Designing a minibinder against an archaeal CBS domain-containing protein

The target is a CBS domain-containing protein from Archaea: MIVKDIMHTVTKISSNLSISKVAEIMDEKSIGSVLIEEDNEVIGIATERDILRKVVARGSNPDELKIRRIMTPDIITIDLNEDAVEAGRIMEQNKIRRIVVTENGKIVGIVTANSIAKNLKYVMARDTSKYVRPEY

The starting binder is: MTNVDMVKILLGAARRQPKNKEIFSYARLYKGIIRLAPMDDPDEKEYNEIAKLLEEILEIGSQ

Modelled complex:
Amino acid sequence: MIVKDIMHTVTKISSNLSISKVAEIMDEKSIGSVLIEEDNEVIGIATERDILRKVVARGSNPDELKIRRIMTPDIITIDLNEDAVEAGRIMEQNKIRRIVVTENGKIVGIVTANSIAKNLKYVMARDTSKYVRPEY
Amino acid sequence: MTNVDMVKILLGAARRQPKNKEIFSYARLYKGIIRLAPMDDPDEKEYNEIAKLLEEILEIGSQ
């Protein structure tokens, strides 16, 4: 199973949007993360958890703050043809739940720890096939 | 075949090959991935069962 098989589409938004507007977009689209764009370049990622922890929990006003203020600027990427196990390894090593997916350096999607966990039997199949032919 | 069934197969392999370090390397990785999954996911019960099975595998490897 490769990353392409379990990746999701990604929503890109302007770095100049207020946190309130970004939360509204997340709600309308039923999505938990967005990529932050500035000058046609992705410069970071923001999640519902970022809004919860960095805005709501701190009592900040989401109308008065721009999303760039709370985004994570370091984007970790993986190629869409990589094994899904390798995405899981990167997530575990870096303690992150999401990785940006690229094709020839271009961002095409996102893969999540939840997507790997839901498909664990397929992710495991290559690693375990030599041990586990059932005797039925 | 379910996700749980696949992990049970790996547990069986760990019991048959308790010196095969590759099995325990897989188990450690898969446990780390399951721990990253959201706590309020509808599949939480399944993830908890998988985590328990992976811990059993790792216990074999620690002996």
């Amino acid at each position: 199973m490769i990353v392409k098989d379990i990746m999701h589409t990604v929503t890109k938004i302007s770095s100049n949007l207020s946190i309130s507007k970004v939360a509204e977009i997340m709600d309308e689209k039923s999505i938990g993360s967005v990529l932050i764009e500035e000058d046609n370049e992705v410069i970071g990622i923001a999640t519902e958890r970022d809004i919860l922890r960095k805005v709501v929990a701190r009592g900040s006003n989401p109308d008065e703050l721009k999303i760039r203020r709370i985004m994570t600027p370091d984007i970790i990427t993986i190629d869409l043809n990589e094994d899904a196990v390798e995405a899981g390894r990167i997530m575990e090593q870096n303690k992150i739940r999401r990785i940006v997916v690229t094709e020839n350096g271009k961002i095409v999607g996102i893969v999540t720890a939840n997507s790997i966990a839901k498909n664990l039997k397929y992710v495991m199949a290559r690693d375990t096939s030599k041990y586990v032919r059932p005797e039925y | 075949m379910t996700n749980v069934d696949m992990v049970k197969i790996l547990l069986g392999a760990a019991r048959r090959q308790p010196k095969n370090k590759e099995i325990f390397s897989y188990a450690r990785l898969y446990k780390g991935i399951i721990r990253l999954a959201p706590m309020d996911d509808p599949d939480e019960k399944e993830y908890n069962e998988i985590a328990k099975l992976l811990e059993e595998i790792l216990e074999i490897g620690s002996q």

All structures and binding outcomes here are computer predictions, not measurements.

What happens when the starting binder takes the replacements M6S and I33L?

Prediction: Predicted binding is weaker. In the binder's first helix, serine still meets the target's K121 and M124, but offers less nonpolar surface than methionine. In the second helix, I33 rests against the target's G88 and I116, whereas leucine reaches only G88. Either replacement could loosen the fit, despite a new hydrogen bond from binder Y26 to target D127.

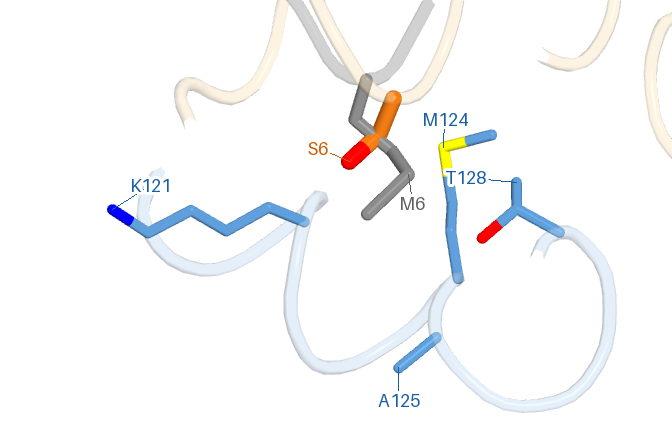
M6S is shown near target K121 and M124, with the old side chain gray, the new one orange and target residues blue. The close-ups each come from a single predicted structure, whose polar contacts are dashed; the text follows the consensus of the predictions, so the two can differ.

What about M6E together with A37W?

Prediction: This variant is far less likely to bind, by the model, which cannot place it reliably on the target. Glutamate puts a charge where methionine lay against target K121 and M124, and tryptophan adds bulk where a second-helix alanine only grazed target N114 and A117. Either could plausibly disrupt the interface.

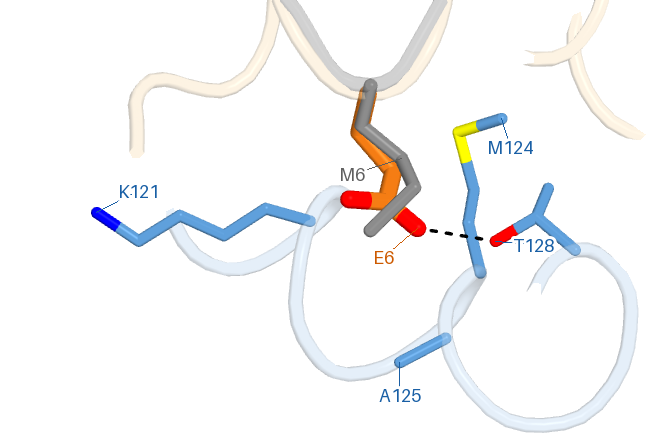
M6E is shown with target K121, M124, A125 and T128.

How does the binder fare with Q17T and I23Y?

Prediction: It is predicted to bind more weakly. The binder's loop residue Q17 brushes target Y131, and the shorter threonine loses that touch. At position 23 in the second helix, tyrosine meets Y131 just as isoleucine does. The larger ring may fit less comfortably, but the contacts do not settle the cause.

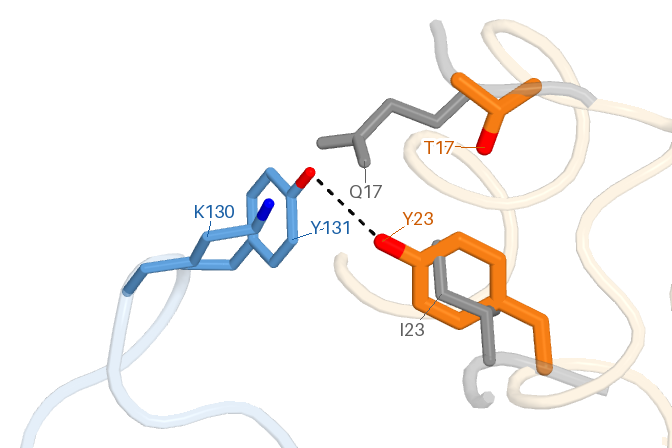
I23Y and Q17T appear beside target K130 and Y131.

What do T2L and G32M do?

Prediction: Predicted affinity is much lower, and no dependable bound arrangement emerges. In the starting binder, T2 in the opening loop lightly touches target K121, and G32 in the second helix skims target E92. Methionine may need room that glycine does not, though its effect cannot be separated from that of T2L.

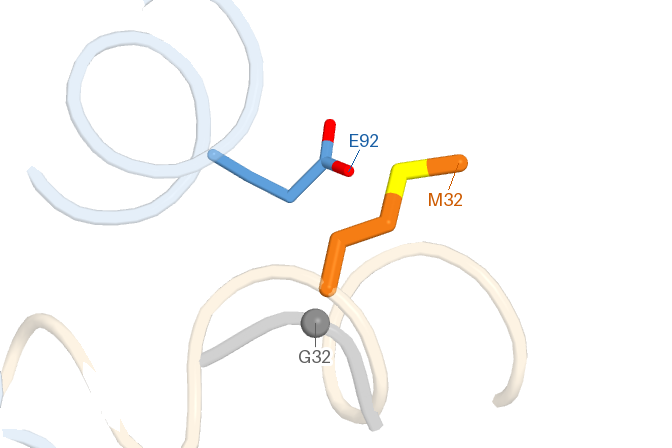
G32M is shown near target E92, with the variant laid onto the earlier design's pose.

What follows from pairing M39E with Y47F?

Prediction: Predicted binding is stronger, and this becomes the best design so far. In the binder's third helix, Y47 hydrogen-bonds to target N114 and lies against A117. Phenylalanine lacks the hydroxyl and gives up that bond, settling against target A117 and K118, whose methyl group and long carbon chain may suit a nonpolar ring. Binder N3 also loses its bond to the backbone of target A117. Loop position 39 makes no lasting contact before or after, but its new charge could still contribute. Both replacements carry forward.

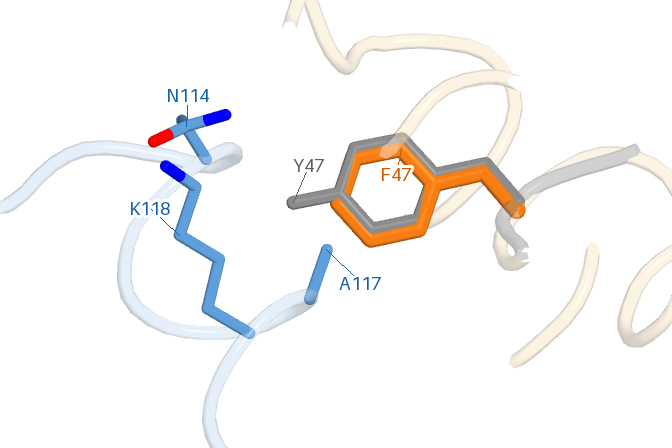
Y47F is shown with target N114, A117 and K118.

How does this new design respond to Y26Q and A37Y?

Prediction: The pair is computed to be unfavorable. In the second helix, Y26 leans on target D127 and hydrogen-bonds to its backbone; glutamine keeps the contact but not the bond. Tyrosine at 37 loses alanine's light touch on target N114 and A117. Binder M6 and I9 gain contact with target T128, but binder I9, N20 and P38 let go of target V132, Y131 and N114, respectively, suggesting a shifted fit.

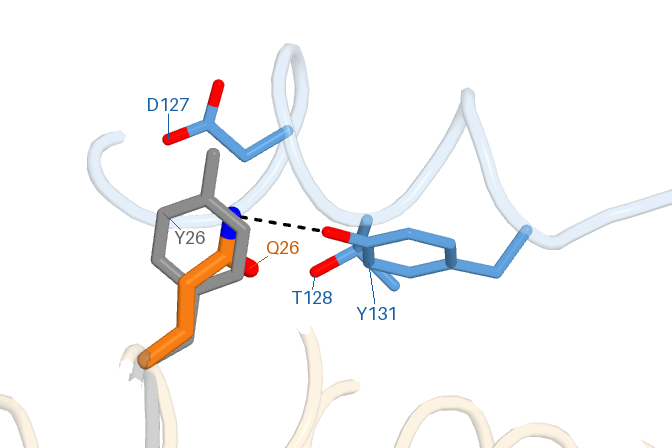
Y26Q appears with target D127, T128 and Y131.

What if R16 becomes valine and Y30 serine, in R16V and Y30S?

Prediction: The variant is predicted to bind far more weakly. Y30, in the second helix, spans the target's hydrophobic L120 and M124, while the small, polar serine reaches only L120. Binder V7 and L10 also lose their hold on M124, so uncovering this patch is a likely cost. R16V, in the first helix, removes a faint contact with target Y131 and may share the blame.

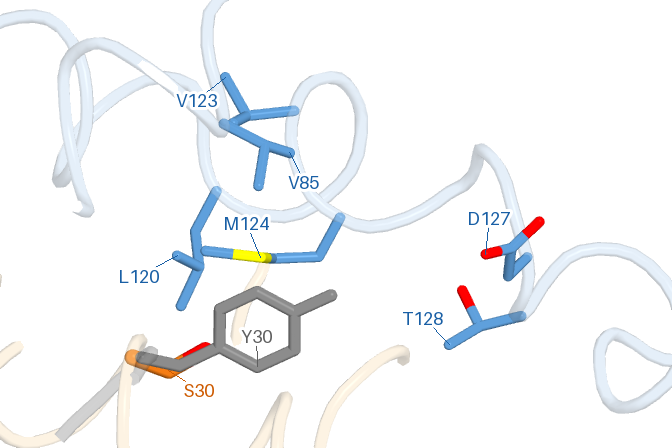
Y30S is shown among target residues including L120, M124 and D127.

And what of Y30Q, combined with M1H?

Prediction: Predicted affinity is much lower here too. Glutamine is longer than serine, yet it also keeps target L120 and loses M124, which suggests that a polar side chain serves this patch poorly. At the binder's tip, M1's backbone hydrogen bond to target K121 dwindles to a glancing contact with histidine. New contacts from binder Y26 to target V85 and M124 do not make up the difference.

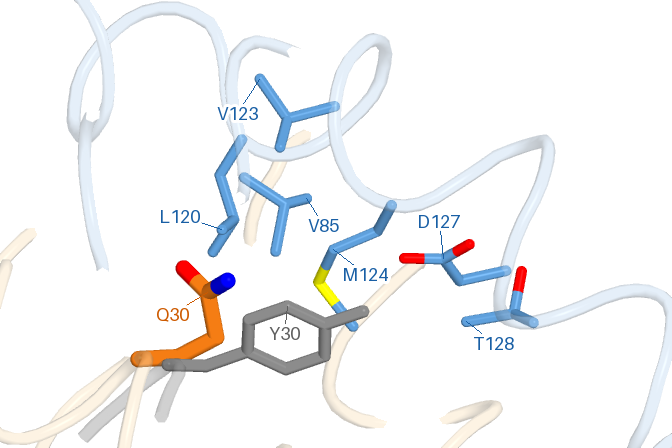
Y30Q is shown with target residues including V85, L120 and M124.

What is the effect of I9L with I23E?

Prediction: The binder is less likely to bind, by the model. Leucine in the first helix retains isoleucine's contact with target V132, and glutamate at 23 still meets target Y131, but neighboring binder E22 loses its hydrogen bond to that tyrosine. A carboxylate may be a poorer partner for the ring than isoleucine, although I9L could also matter.

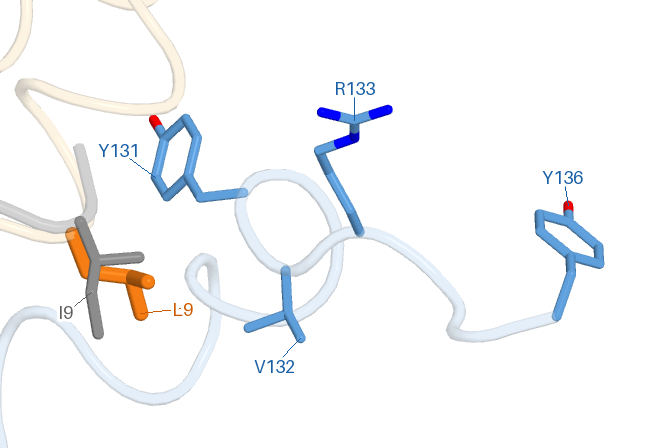
I9L appears near target Y131, V132, R133 and Y136.

How do V7A and R16G compare with the best design so far?

Prediction: Predicted binding is much weaker. In the first helix, V7 sits against target M124, which alanine hardly reaches. Binder L10 moves from M124 to target T128, further thinning the hydrophobic cover. Glycine at 16 loses a slight contact with target Y131 and may also destabilize the helix, so neither replacement can be singled out.

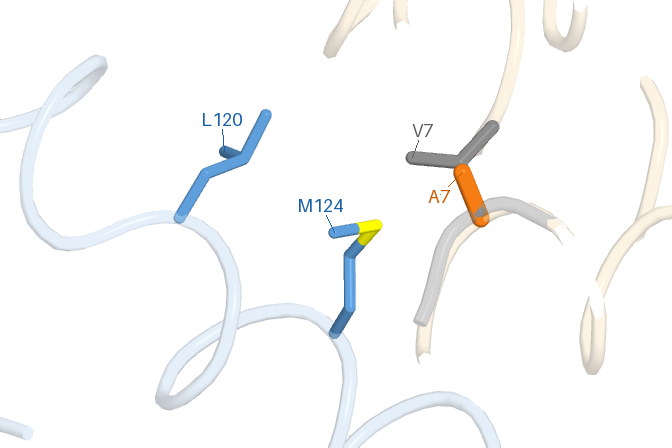
V7A is shown beside target L120 and M124.

What comes of E22Q and D43T?

Prediction: They are computed to be strongly unfavorable, with no trustworthy placement of the binder. Before the change, E22 in the second helix forms a salt bridge with target K130 and a hydrogen bond with Y131, while loop residue D43 pairs with target K118. Neutral side chains cannot form those salt bridges, and removing both charges together may explain the result.

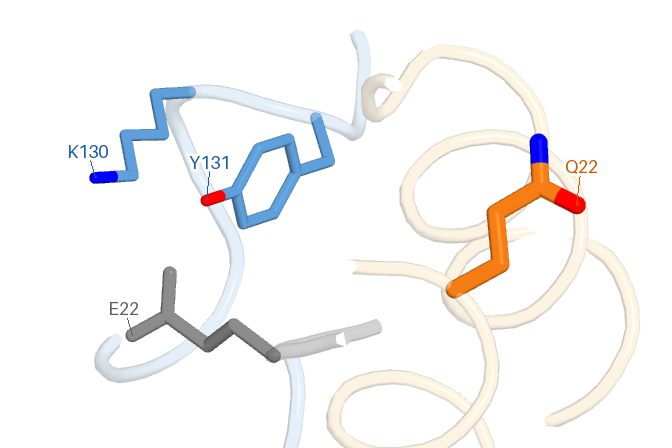
E22Q is shown near target K130 and Y131, with the variant laid onto the earlier design's pose.

What happens with L11K and G12E?

Prediction: Predicted affinity is about the same. Neither first-helix position has a consistent contact with the target before or after, which probably explains why charges are tolerated there. The replacements are not kept.

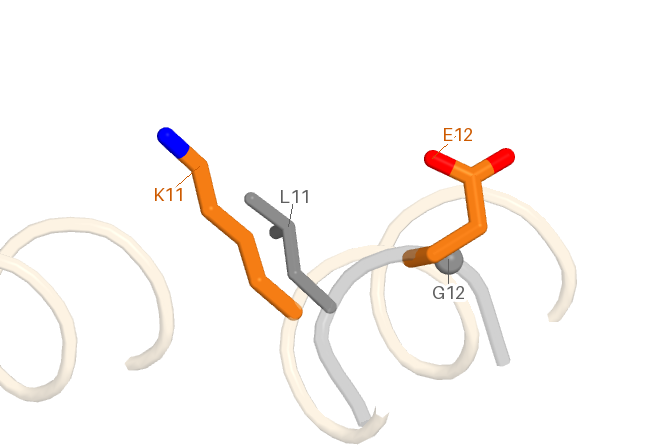
L11K and G12E are shown, with no target residue close enough to draw.

How does a variant carrying L29Q and D41Q fare?

Prediction: It is predicted to bind more weakly. L29, in the second helix, lies along target R89, whereas glutamine only grazes target V85. In the loop, D41 hydrogen-bonds to target N114 and forms a salt bridge with K118; glutamine retains just a faint touch on N114. Lost nonpolar contact and lost charge pairing are both plausible causes.

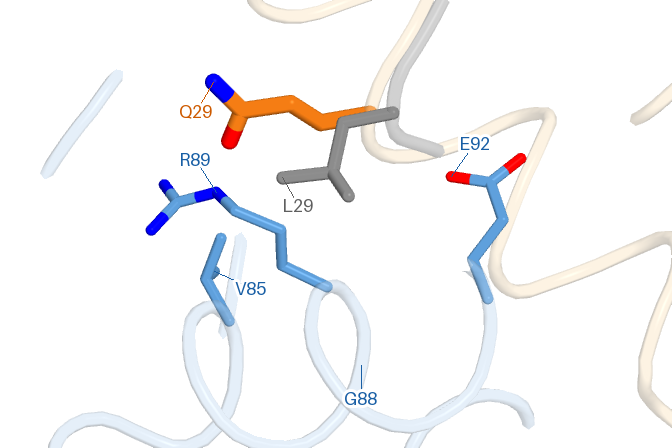
L29Q appears with target V85, G88, R89 and E92.

What about S25A and K31Y in the second helix?

Prediction: Predicted affinity is higher, and both join M39E and Y47F in the best design so far. Neither position engages the target consistently, before or after, so the contacts do not explain the gain. Alanine favors helices more than serine does and might steady the binder, but that is only an inference.

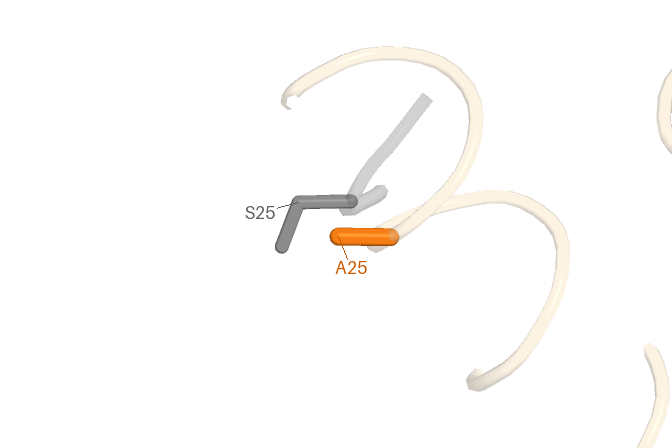
S25A is shown, with no target residue near enough to draw.

What do Y30L and E44N do to that design?

Prediction: The variant is predicted to bind more tightly and becomes the best design so far. Leucine keeps tyrosine's contact with target M124 while giving up target L120 and a hydrogen bond to D127. Since serine and glutamine both lose M124, hydrophobic contact with that methionine seems to matter more than the ring. Loop position 44 has no regular target contact in either form, though an indirect effect is possible.

Elsewhere, binder N3 regains its bond to the backbone of target A117, and binder Q17 takes over from R16 in bonding to the backbone of target Y131. Binder R16 also leaves the like-charged target R133, perhaps easing repulsion, while binder E22 loses its salt bridge to target K130 and settles against Y131.

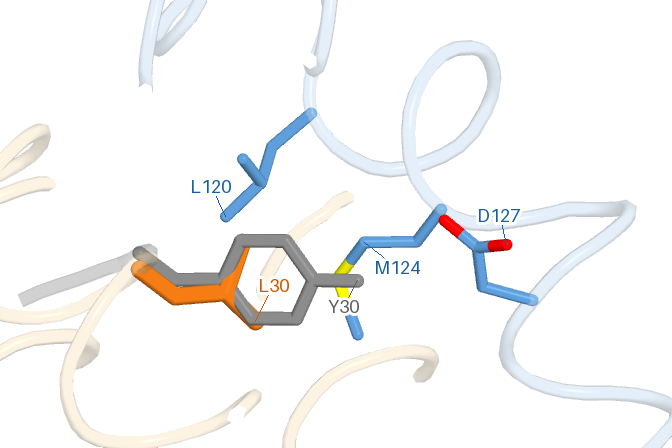
Y30L is shown with target L120, M124 and D127.

What results from G12E with Q17N?

Prediction: Predicted binding is essentially unchanged, and the pair is not kept. Binder position 12 still makes no lasting contact. The shorter asparagine loses Q17's hydrogen bond to the backbone of target Y131, suggesting that this bond contributes little.

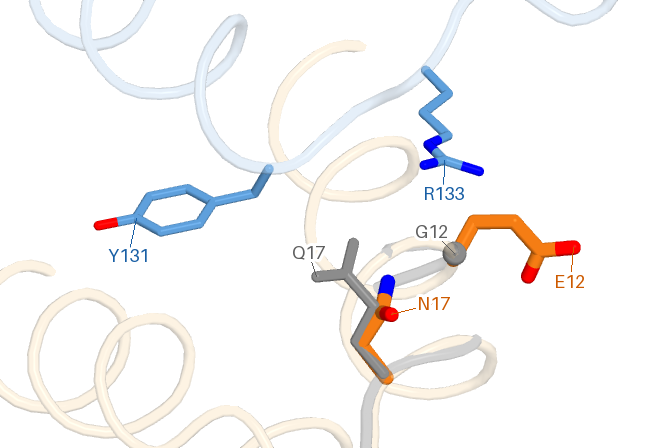
Q17N and G12E are shown with target Y131 and R133.

Which design is best overall?

It carries S25A, Y30L, K31Y, M39E, E44N and Y47F. Its predicted binding is much stronger than the starting binder's, and its interface is modelled with confidence.

The final sequence is: MTNVDMVKILLGAARRQPKNKEIFAYARLLYGIIRLAPEDDPDNKEFNEIAKLLEEILEIGSQ

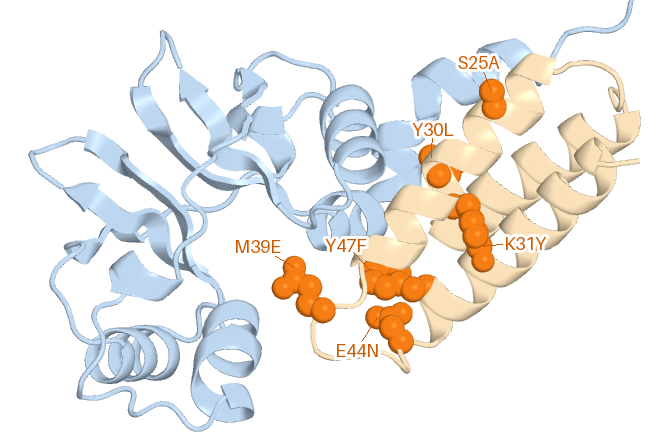
The final complex is shown with the target pale blue, the binder pale orange and the side chains that differ from the start as orange spheres.

What does this target want from a binder?

The predictions favor hydrophobic cover over target M124, supplied by binder M6, V7, L10, Y26 and L30. Further nonpolar contacts run from binder L29 to target R89, I33 to G88 and I116, L36 to M91, F47 to A117 and K118, and I50 to L120. Binder A13 and I23 sit against target Y131.

Polar groups complete the modelled interface. Binder N3 hydrogen-bonds to the target backbone around A117 to K121, and binder Y26 to target D127. In the final design, binder E39 forms a salt bridge with target R98, and the backbone of binder residues 36 to 39 bonds to target R97, N114 and R49.

Because replacements come in pairs, individual cautions are tentative. The predictions disfavor variants with polar residues at binder positions 6, 29 or 30 in place of the larger hydrophobic surfaces, a smaller residue at 7, tyrosine or glutamate at 23, or bulk at 32 or 37. They also favor keeping the acidic side chains at 22, 41 and 43, while leaving room for charge at 11 and 12.